Q: How does a small protein grip a helical surface where greasy side chains lie among charged ones? That is the problem posed by this site on a bacterial ArsR family transcriptional regulator.

The target sequence is: MMDRSQVEKISKALADETRLMIFEAISGKAEMNCGEIVELRGITPATVSHHLKILQEAGLIECHRSGQFVYSSALRNTIKEYTRALSRMARGGKSSSSRRVSMRGH

The starting design, an 84-residue minibinder, is: MSDDELAEALFEAQLELLKEKKKKHPEKAKTIDAVIESLEAEEAKAKAKAKAEAKKKKKKKGRPSAYFLFALHANRKVFKILSN

Here is the predicted structure of the unmutated complex.
């Protein structure tokens, strides 16, 4: 179960417009190398590397080296778990109250 | 779970969180309501676009639908509000 710290980390990782567009591009392919991302976004390799590190640390992508290139691919399961966590947060306080039905009746 | 089912669940959670924020911060109600209205309009457009993409028989494996992309972009906007 994803905790609040991880939820916040993912939320922050997706909060930057450029970083979200990079994640979107990666999600549209099986994997992408850094050069492809640089071409699509018109930003420096250093800026791309910075954004990829943040996405990787949040668990949103995985990266691997193949030859002289680093490749990135999206981890869709992280978004699924994040979604479940947000749903739980939206109902979290009320979920505790909802359990009252079986306990309160005594 | 399909991308569209995930997108719907994510957006529903986002709306619930915005409504909770409005409840706790009534002074922000106008701003939050305006964002909700805008996001619901964008959702309708994204769903229509995703449906049109499916009819064109585009390769869907590994490619997110327009609705899934909408939900991710909505998340960025919602998080900004929730952080204030």
């Amino acid at each position: 179960m994803m905790d609040r710290s991880q939820v916040e980390k993912i939320s922050k990782a997706l909060a930057d417009e450029t970083r979200l567009m990079i994640f979107e591009a990666i999600s549209g392919k099986a994997e992408m190398n850094c050069g492809e991302i640089v071409e699509l976004r018109g930003i420096t390799p250093a800026t791309v590397s910075h954004h990829l590190k943040i996405l990787q640390e949040a668990g949103l992508i995985e990266c691997h080296r193949s030859g002289q290139f680093v490749y990135s691919s999206a981890l869709r399961n992280t978004i699924k778990e994040y979604t479940r966590a947000l749903s739980r947060m939206a109902r979290g306080g009320k979920s505790s109250s909802s359990r009252r039905v079986s306990m309160r009746g005594h | 779970m399909s991308d569209d089912e995930l997108a719907e669940a994510l957006f529903e959670a986002q709306l619930e969180l915005l409504k909770e924020k409005k409840k706790k911060h009534p002074e922000k109600a106008k701003t939050i309501d305006a964002v909700i209205e805008s996001l619901e309009a964008e959702e309708a457009k994204a769903k229509a676009k995703a449906k049109a993409e499916a009819k064109k028989k585009k390769k869907k494996k590994g490619r997110p639908s327009a609705y899934f992309l909408f939900a991710l972009h909505a998340n960025r906007k919602v998080f900004k509000i929730l952080s204030n």

A: It has to cover nonpolar patches without leaving buried charges unpaired. This design approaches the site mainly with its first and third helices. All the structures and outcomes here are computed predictions, and real binding may differ.

Q: Each trial is compared with the parent sequence, the best design so far. What's the binding verdict on L6R?

A: Very unfavorable: much weaker predicted binding. The binder's Leu6, in the first helix, rests against the target's Ile79, Lys80 and Thr83. With arginine, no reliable bound arrangement emerges. A positive charge probably suits neither the nonpolar contact nor the neighboring lysine.

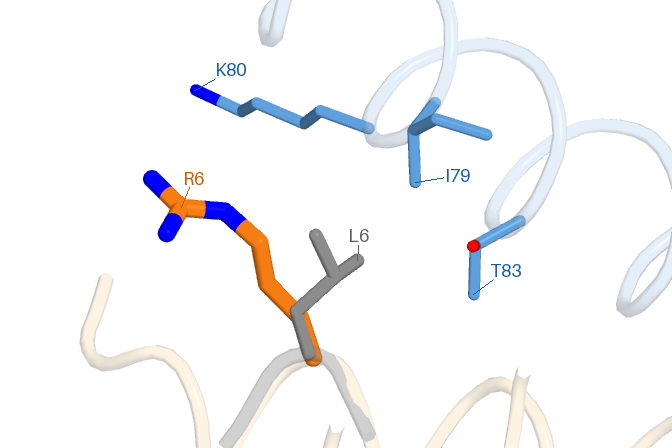
L6R beside target Ile79, Lys80 and Thr83, with the old side chain gray, the new one orange and target residues blue. The close-ups each come from a single predicted structure, whose polar contacts are dashed; the text follows the consensus of the predictions, so the two can differ.

Q: Would you keep the E20Y/K80L variant or drop it?

A: Keep it as the new parent sequence; predicted binding improves. In the first helix, Glu20 only grazes the target's Ala90, whereas Tyr20 lies against Ala90 and Gly92. Such small residues plausibly leave room for a flat ring. Binder position 80 makes no lasting contact either way, though the two mutations aren't separated.

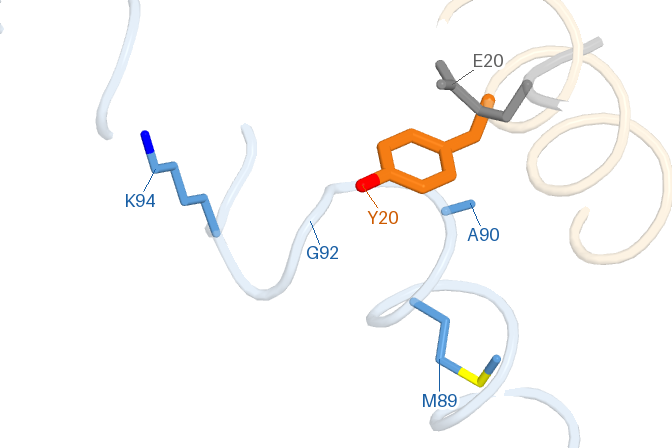
E20Y with target Met89, Ala90, Gly92 and Lys94.

Q: Does D3E/A9T/F79L give better affinity than the parent sequence has?

A: No, far poorer predicted affinity. In the parent, Asp3 forms a salt bridge with the target's Arg76, Ala9 brushes Thr83, and Phe79, in the third helix, covers Ser11, Lys12 and Ala15. The variant has no dependable docking position, so the cause can't be traced to one mutation.

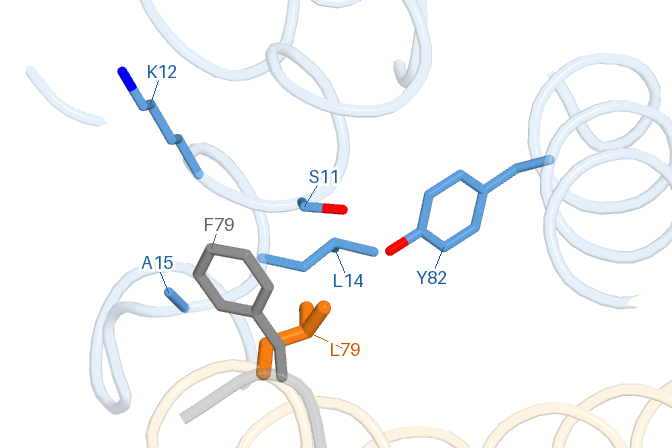
F79L with target Ser11, Lys12, Leu14, Ala15 and Tyr82.

Q: Tell me what E16D does to affinity for the target.

A: It raises predicted affinity and joins the parent sequence. Glu16, in the first helix, skims the target's Ser87, Ala90 and Arg91; the shorter Asp16 skims just Ala90 and Arg91. Elsewhere, the binder's Gly62 gains a backbone hydrogen bond with target Gly28, and the binder's Arg76 meets target Glu17. The local contacts don't explain the gain.

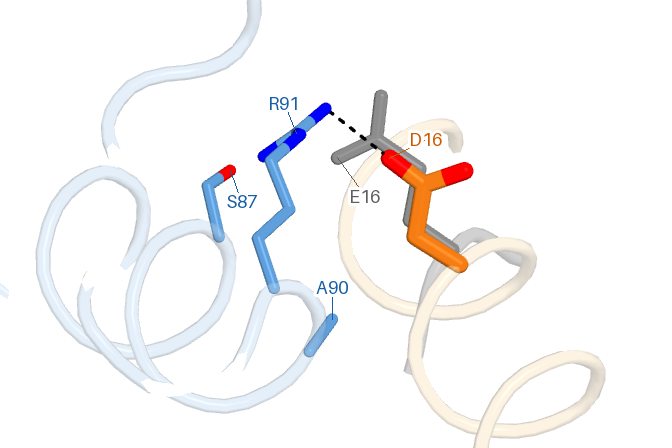
E16D with target Ser87, Ala90 and Arg91.

Q: What's the verdict on L17R?

A: Unfavorable: weaker predicted binding. Leu17, in the first helix, sits on a nonpolar patch formed by the target's Leu86, Met89 and Ala90. Arginine holds only Ala90, and the binder's Tyr20 slips off that residue. The patch probably prefers a side chain that covers it without bringing a charge.

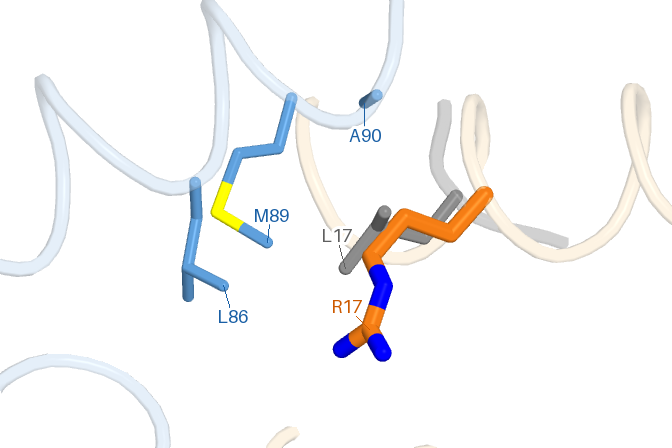
L17R with target Leu86, Met89 and Ala90.

Q: Would you keep or drop L17Y/R76E?

A: Drop it; predicted binding suffers badly. Tyr17 retains the target's Leu86 and Met89 but loses Ala90. The binder's Arg76, in the third helix, lies along target Ala15, Glu17 and Leu20 and hydrogen-bonds to the Ala15 backbone; glutamate keeps only a nonpolar contact with Ala15. Placing an acid near Glu17 is probably costly, although the tyrosine may share the blame.

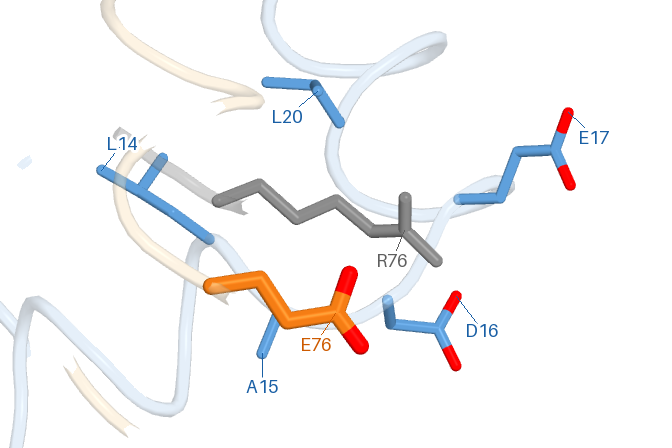
R76E with target Leu14, Ala15, Asp16, Glu17 and Leu20.

Q: Does E12D/L15I/L17V give better affinity than the parent sequence?

A: No, poorer predicted affinity. Binder positions 12 and 15 have no regular contact with the target before or after. Val17 touches target Leu86 and Ala90 but falls short of Met89. Lost reach is a plausible cause, and valine and isoleucine also favor helices less than leucine does.

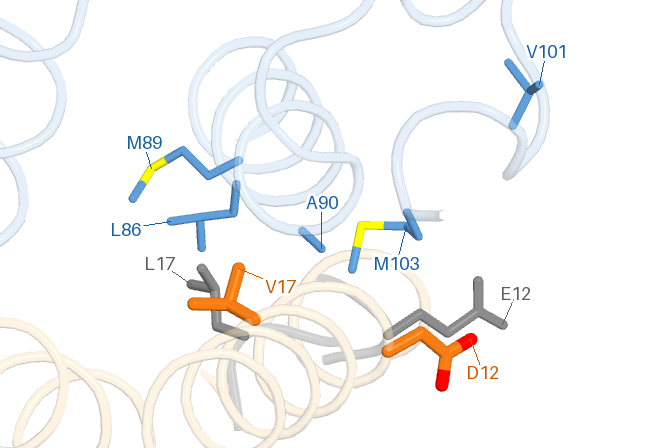
L17V and E12D with target Leu86, Met89, Ala90, Val101 and Met103.

Q: Tell me what M1Q/S38K does to affinity.

A: It leaves predicted affinity about unchanged, so the parent sequence stays. At the binder's tip, Gln1 grazes the target's Lys80, where methionine had no stable contact. Position 38, in the second helix, stays out of the interface. The Gly62 hydrogen bond disappears, which suggests it is dispensable.

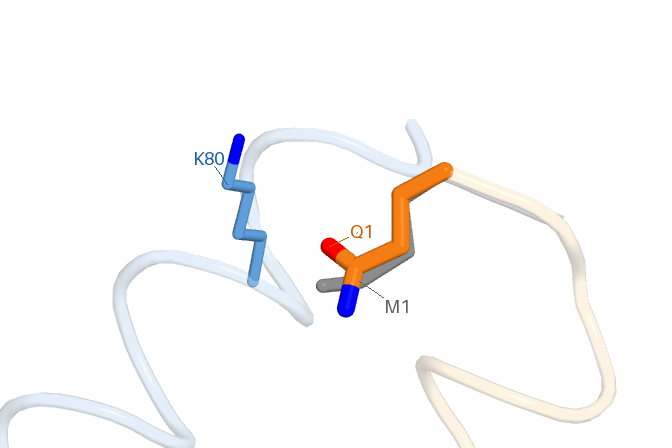
M1Q with target Lys80.

Q: What's the binding verdict on E12K/V35M/P64R?

A: Unfavorable: binding is expected to weaken. Binder positions 12 and 35 remain clear of the target. Pro64, in the loop before the third helix, rests on target Ser27 and Gly28. Arg64 hydrogen-bonds to the Ser27 backbone but leaves Gly28 and comes close to the target's Arg76. Repulsion between the arginines, or a looser loop, may outweigh the new bond.

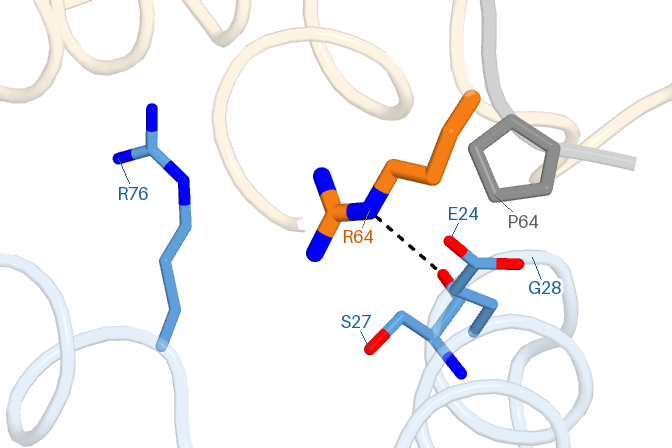
P64R with target Glu24, Ser27, Gly28 and Arg76.

Q: Would you keep D16E/Y20E/E40K or drop it?

A: Drop it; modelled binding suffers. Restoring Glu16 gives closer contact with the target's Ala90, but Glu20 scarcely reaches that residue, which the tyrosine covered. Binder position 40 has no contact in either form. The result fits a preference for Asp16 and Tyr20, without showing what each contributes.

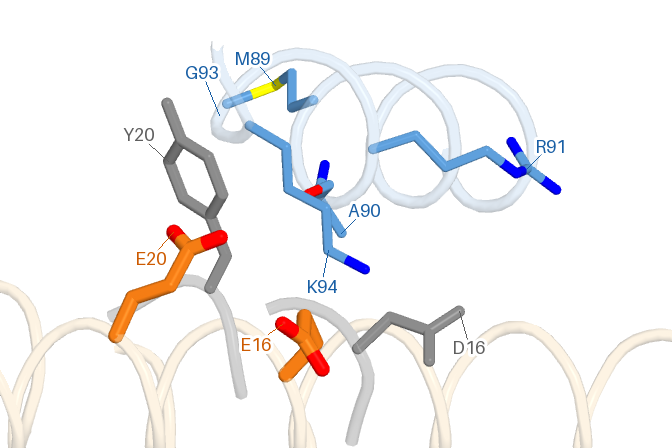
Y20E and D16E with target Met89, Ala90, Arg91, Gly93 and Lys94.

Q: Does K58L give better affinity than the parent sequence?

A: No, about equal predicted affinity, and the parent stays. Neither lysine nor leucine at this loop position settles against the target, so the added nonpolar surface has nothing there to cover.

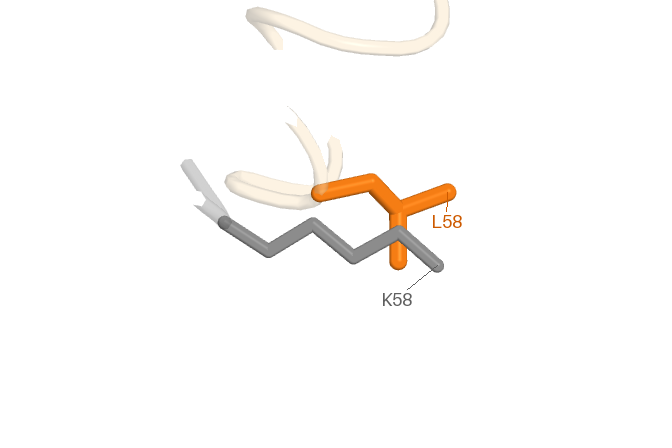
K58L, with no target residue near enough to be drawn.

Q: Tell me what A9D/L69V/F79M does to affinity.

A: It raises predicted affinity, and all three mutations enter the parent sequence. Asp9 brushes the target's Thr83 as alanine did, and Val69, in the third helix, only grazes Glu24, which leucine pressed against. Met79 leaves target Ser11, Lys12 and Ala15 for Leu86. Its flexible, nonpolar chain may fit well there, but no trial isolates it.

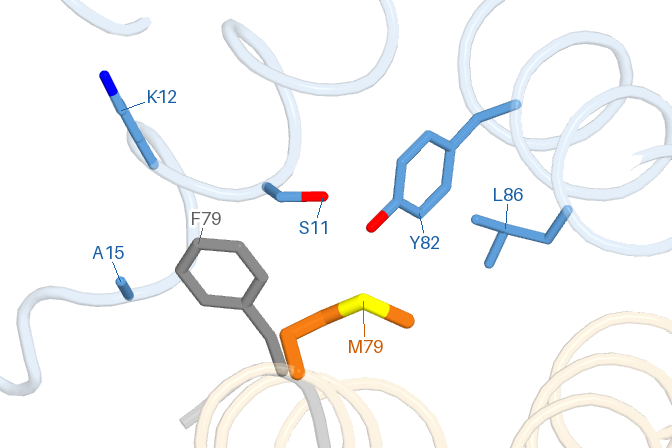
F79M with target Ser11, Lys12, Ala15, Tyr82 and Leu86.

Q: What's the verdict on D9I/L10M?

A: Unfavorable: weaker predicted binding. Ile9 sits more firmly on the target's Thr83 than aspartate does, while Met10 also turns to Thr83, abandoning Leu10's contact with Tyr82. Farther along the first helix, the binder's Tyr20 loses Ala90 and Gly92. Extra packing at the threonine apparently doesn't repay those losses.

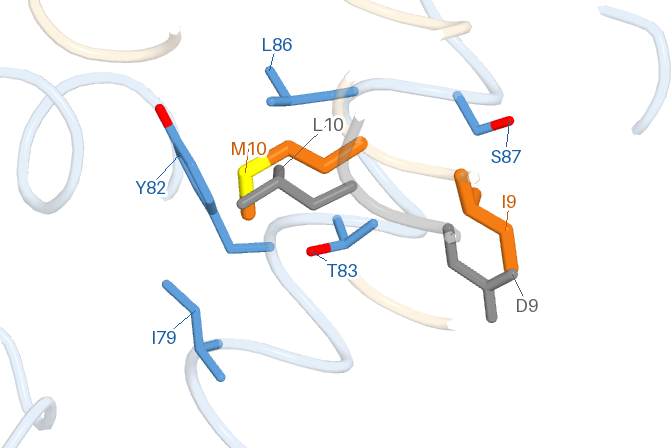
L10M and D9I with target Ile79, Tyr82, Thr83, Leu86 and Ser87.

Q: Would you keep or drop F68R?

A: Drop it; predicted binding suffers greatly. Phe68, in the third helix, lightly touches the target's Ser27. Arginine hydrogen-bonds to that serine and the Gly62 bond returns, while the binder's Leu6 loses target Arg76. These contacts hardly explain so large a fall. The ring may support the binder's own fold, or the charge may be unwelcome near target Arg76.

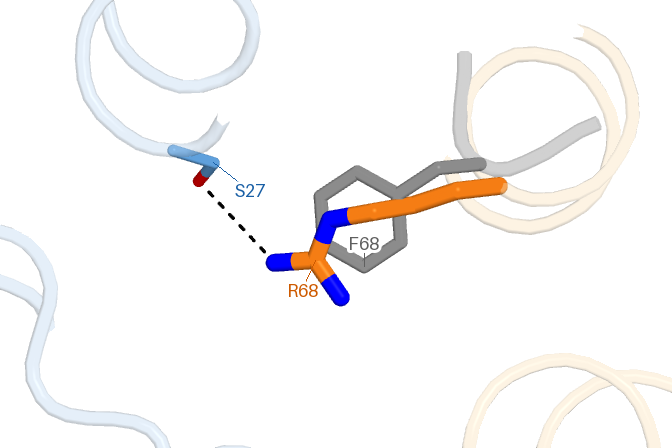
F68R with target Ser27.

Q: Does D3E/Y20I/H73V give better affinity than the parent sequence?

A: No, much poorer predicted affinity. Glu3 keeps the charge of Asp3 but loses its salt bridge to the target's Arg76. Ile20 holds Ala90 but not Gly92. His73, in the third helix, lies on target Leu20 and Glu24 and hydrogen-bonds to the glutamate; valine can't form that bond and hardly reaches either residue. Any of these losses could matter.

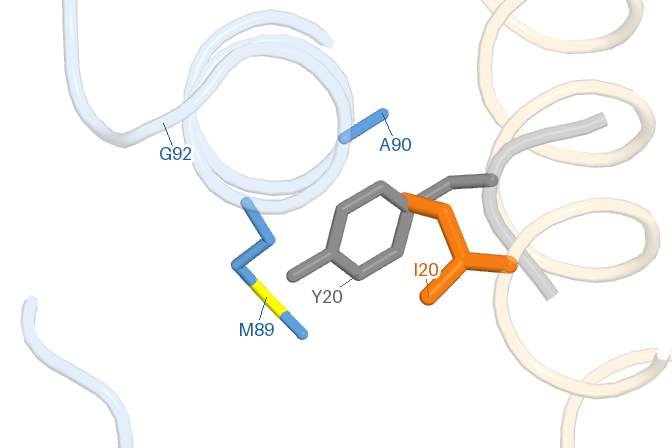
Y20I with target Met89, Ala90 and Gly92.

Q: Tell me what L10Y/R63Y does to affinity.

A: It lowers predicted affinity. Tyr10 keeps the target's Tyr82 and adds Ile79. In the loop, Tyr63 rests on target Leu40, where arginine only grazed Gly28. However, the binder's His73 and Asn75 stop packing against Glu24 and Tyr82, respectively. The new rings may nudge the third helix out of place.

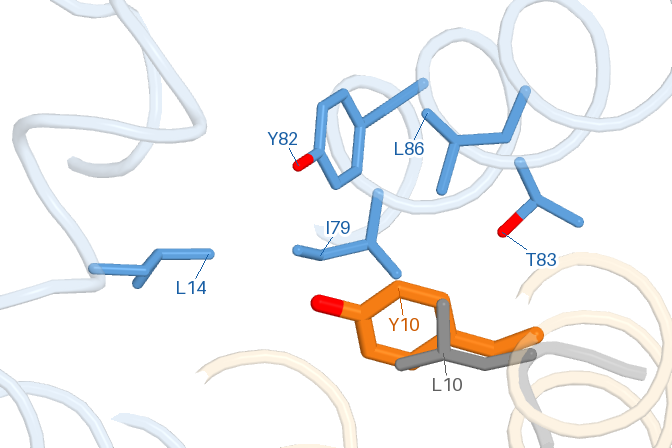
L10Y with target Leu14, Ile79, Tyr82, Thr83 and Leu86.

Q: What's the binding verdict on D16E/F68L?

A: Unfavorable: weaker predicted binding. Glu16 skims the target's Ser87 and Arg91 as well as the Ala90 that aspartate touches, and Leu68 loses the ring's light contact with Ser27. The binder's His73 also packs less against Glu24. Either mutation could be responsible, since aspartate already fared better at 16 and replacing Phe68 was costly before.

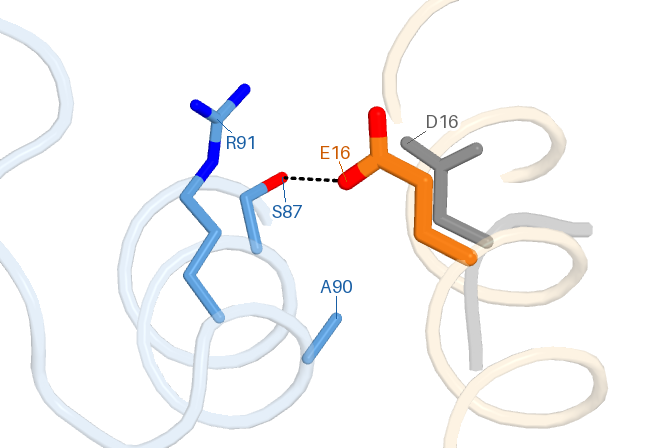
D16E with target Ser87, Ala90 and Arg91.

Q: Which design comes out best overall?

A: The one carrying A9D/E16D/Y20 in the first helix, the tyrosine coming from E20Y, and L69V/F79M/K80L in the third. It is predicted to bind far better than the starting design, with a confidently modelled interface.

Its sequence is: MSDDELAEDLFEAQLDLLKYKKKKHPEKAKTIDAVIESLEAEEAKAKAKAKAEAKKKKKKKGRPSAYFVFALHANRKVMLILSN

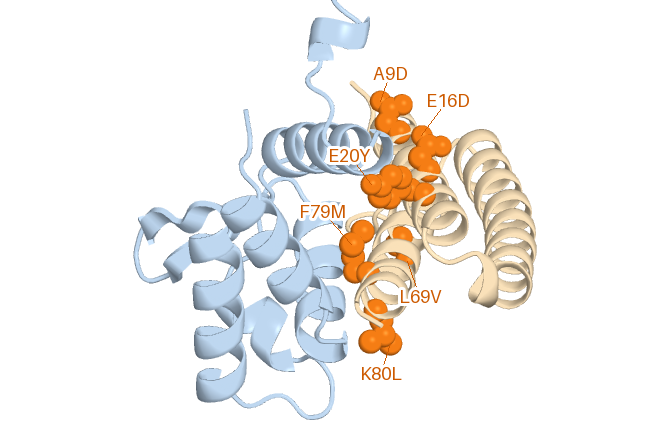
The final complex, with the target pale blue, the binder pale orange and side chains that differ from the start as orange spheres.

Q: What does this target want from a binder?

A: The predictions favor a largely nonpolar first helix laid along the target from Arg76 to Gly92. That means leucine at binder position 6 against Lys80, at 10 against Tyr82 and at 17 across Leu86, Met89 and Ala90, with Ala13 on Leu86 and a tyrosine at 20 over Ala90 and Gly92. Short acids suit the edges: Asp3 pairs with target Arg76, and aspartate is preferred to glutamate at 16.

In the third helix, the favored design mixes packing with polar contacts. The binder's Leu72 covers target Leu20 and Phe23, His73 hydrogen-bonds to Glu24, Asn75 hydrogen-bonds to Tyr82, Arg76 lies by Glu17, and Met79 meets Leu86. Phe68 is worth retaining despite its faint contact, as is Pro64 against Gly28. Many of these preferences are inferred from contacts or combined mutations, so they are less certain than those tested singly.

The predictions argue most directly against arginine at binder positions 6, 17 and 68, and more tentatively against arginine at 64, an acid at 76 and valine at 73. They also discourage trading established packing for an extra hydrogen bond or a bulkier side chain.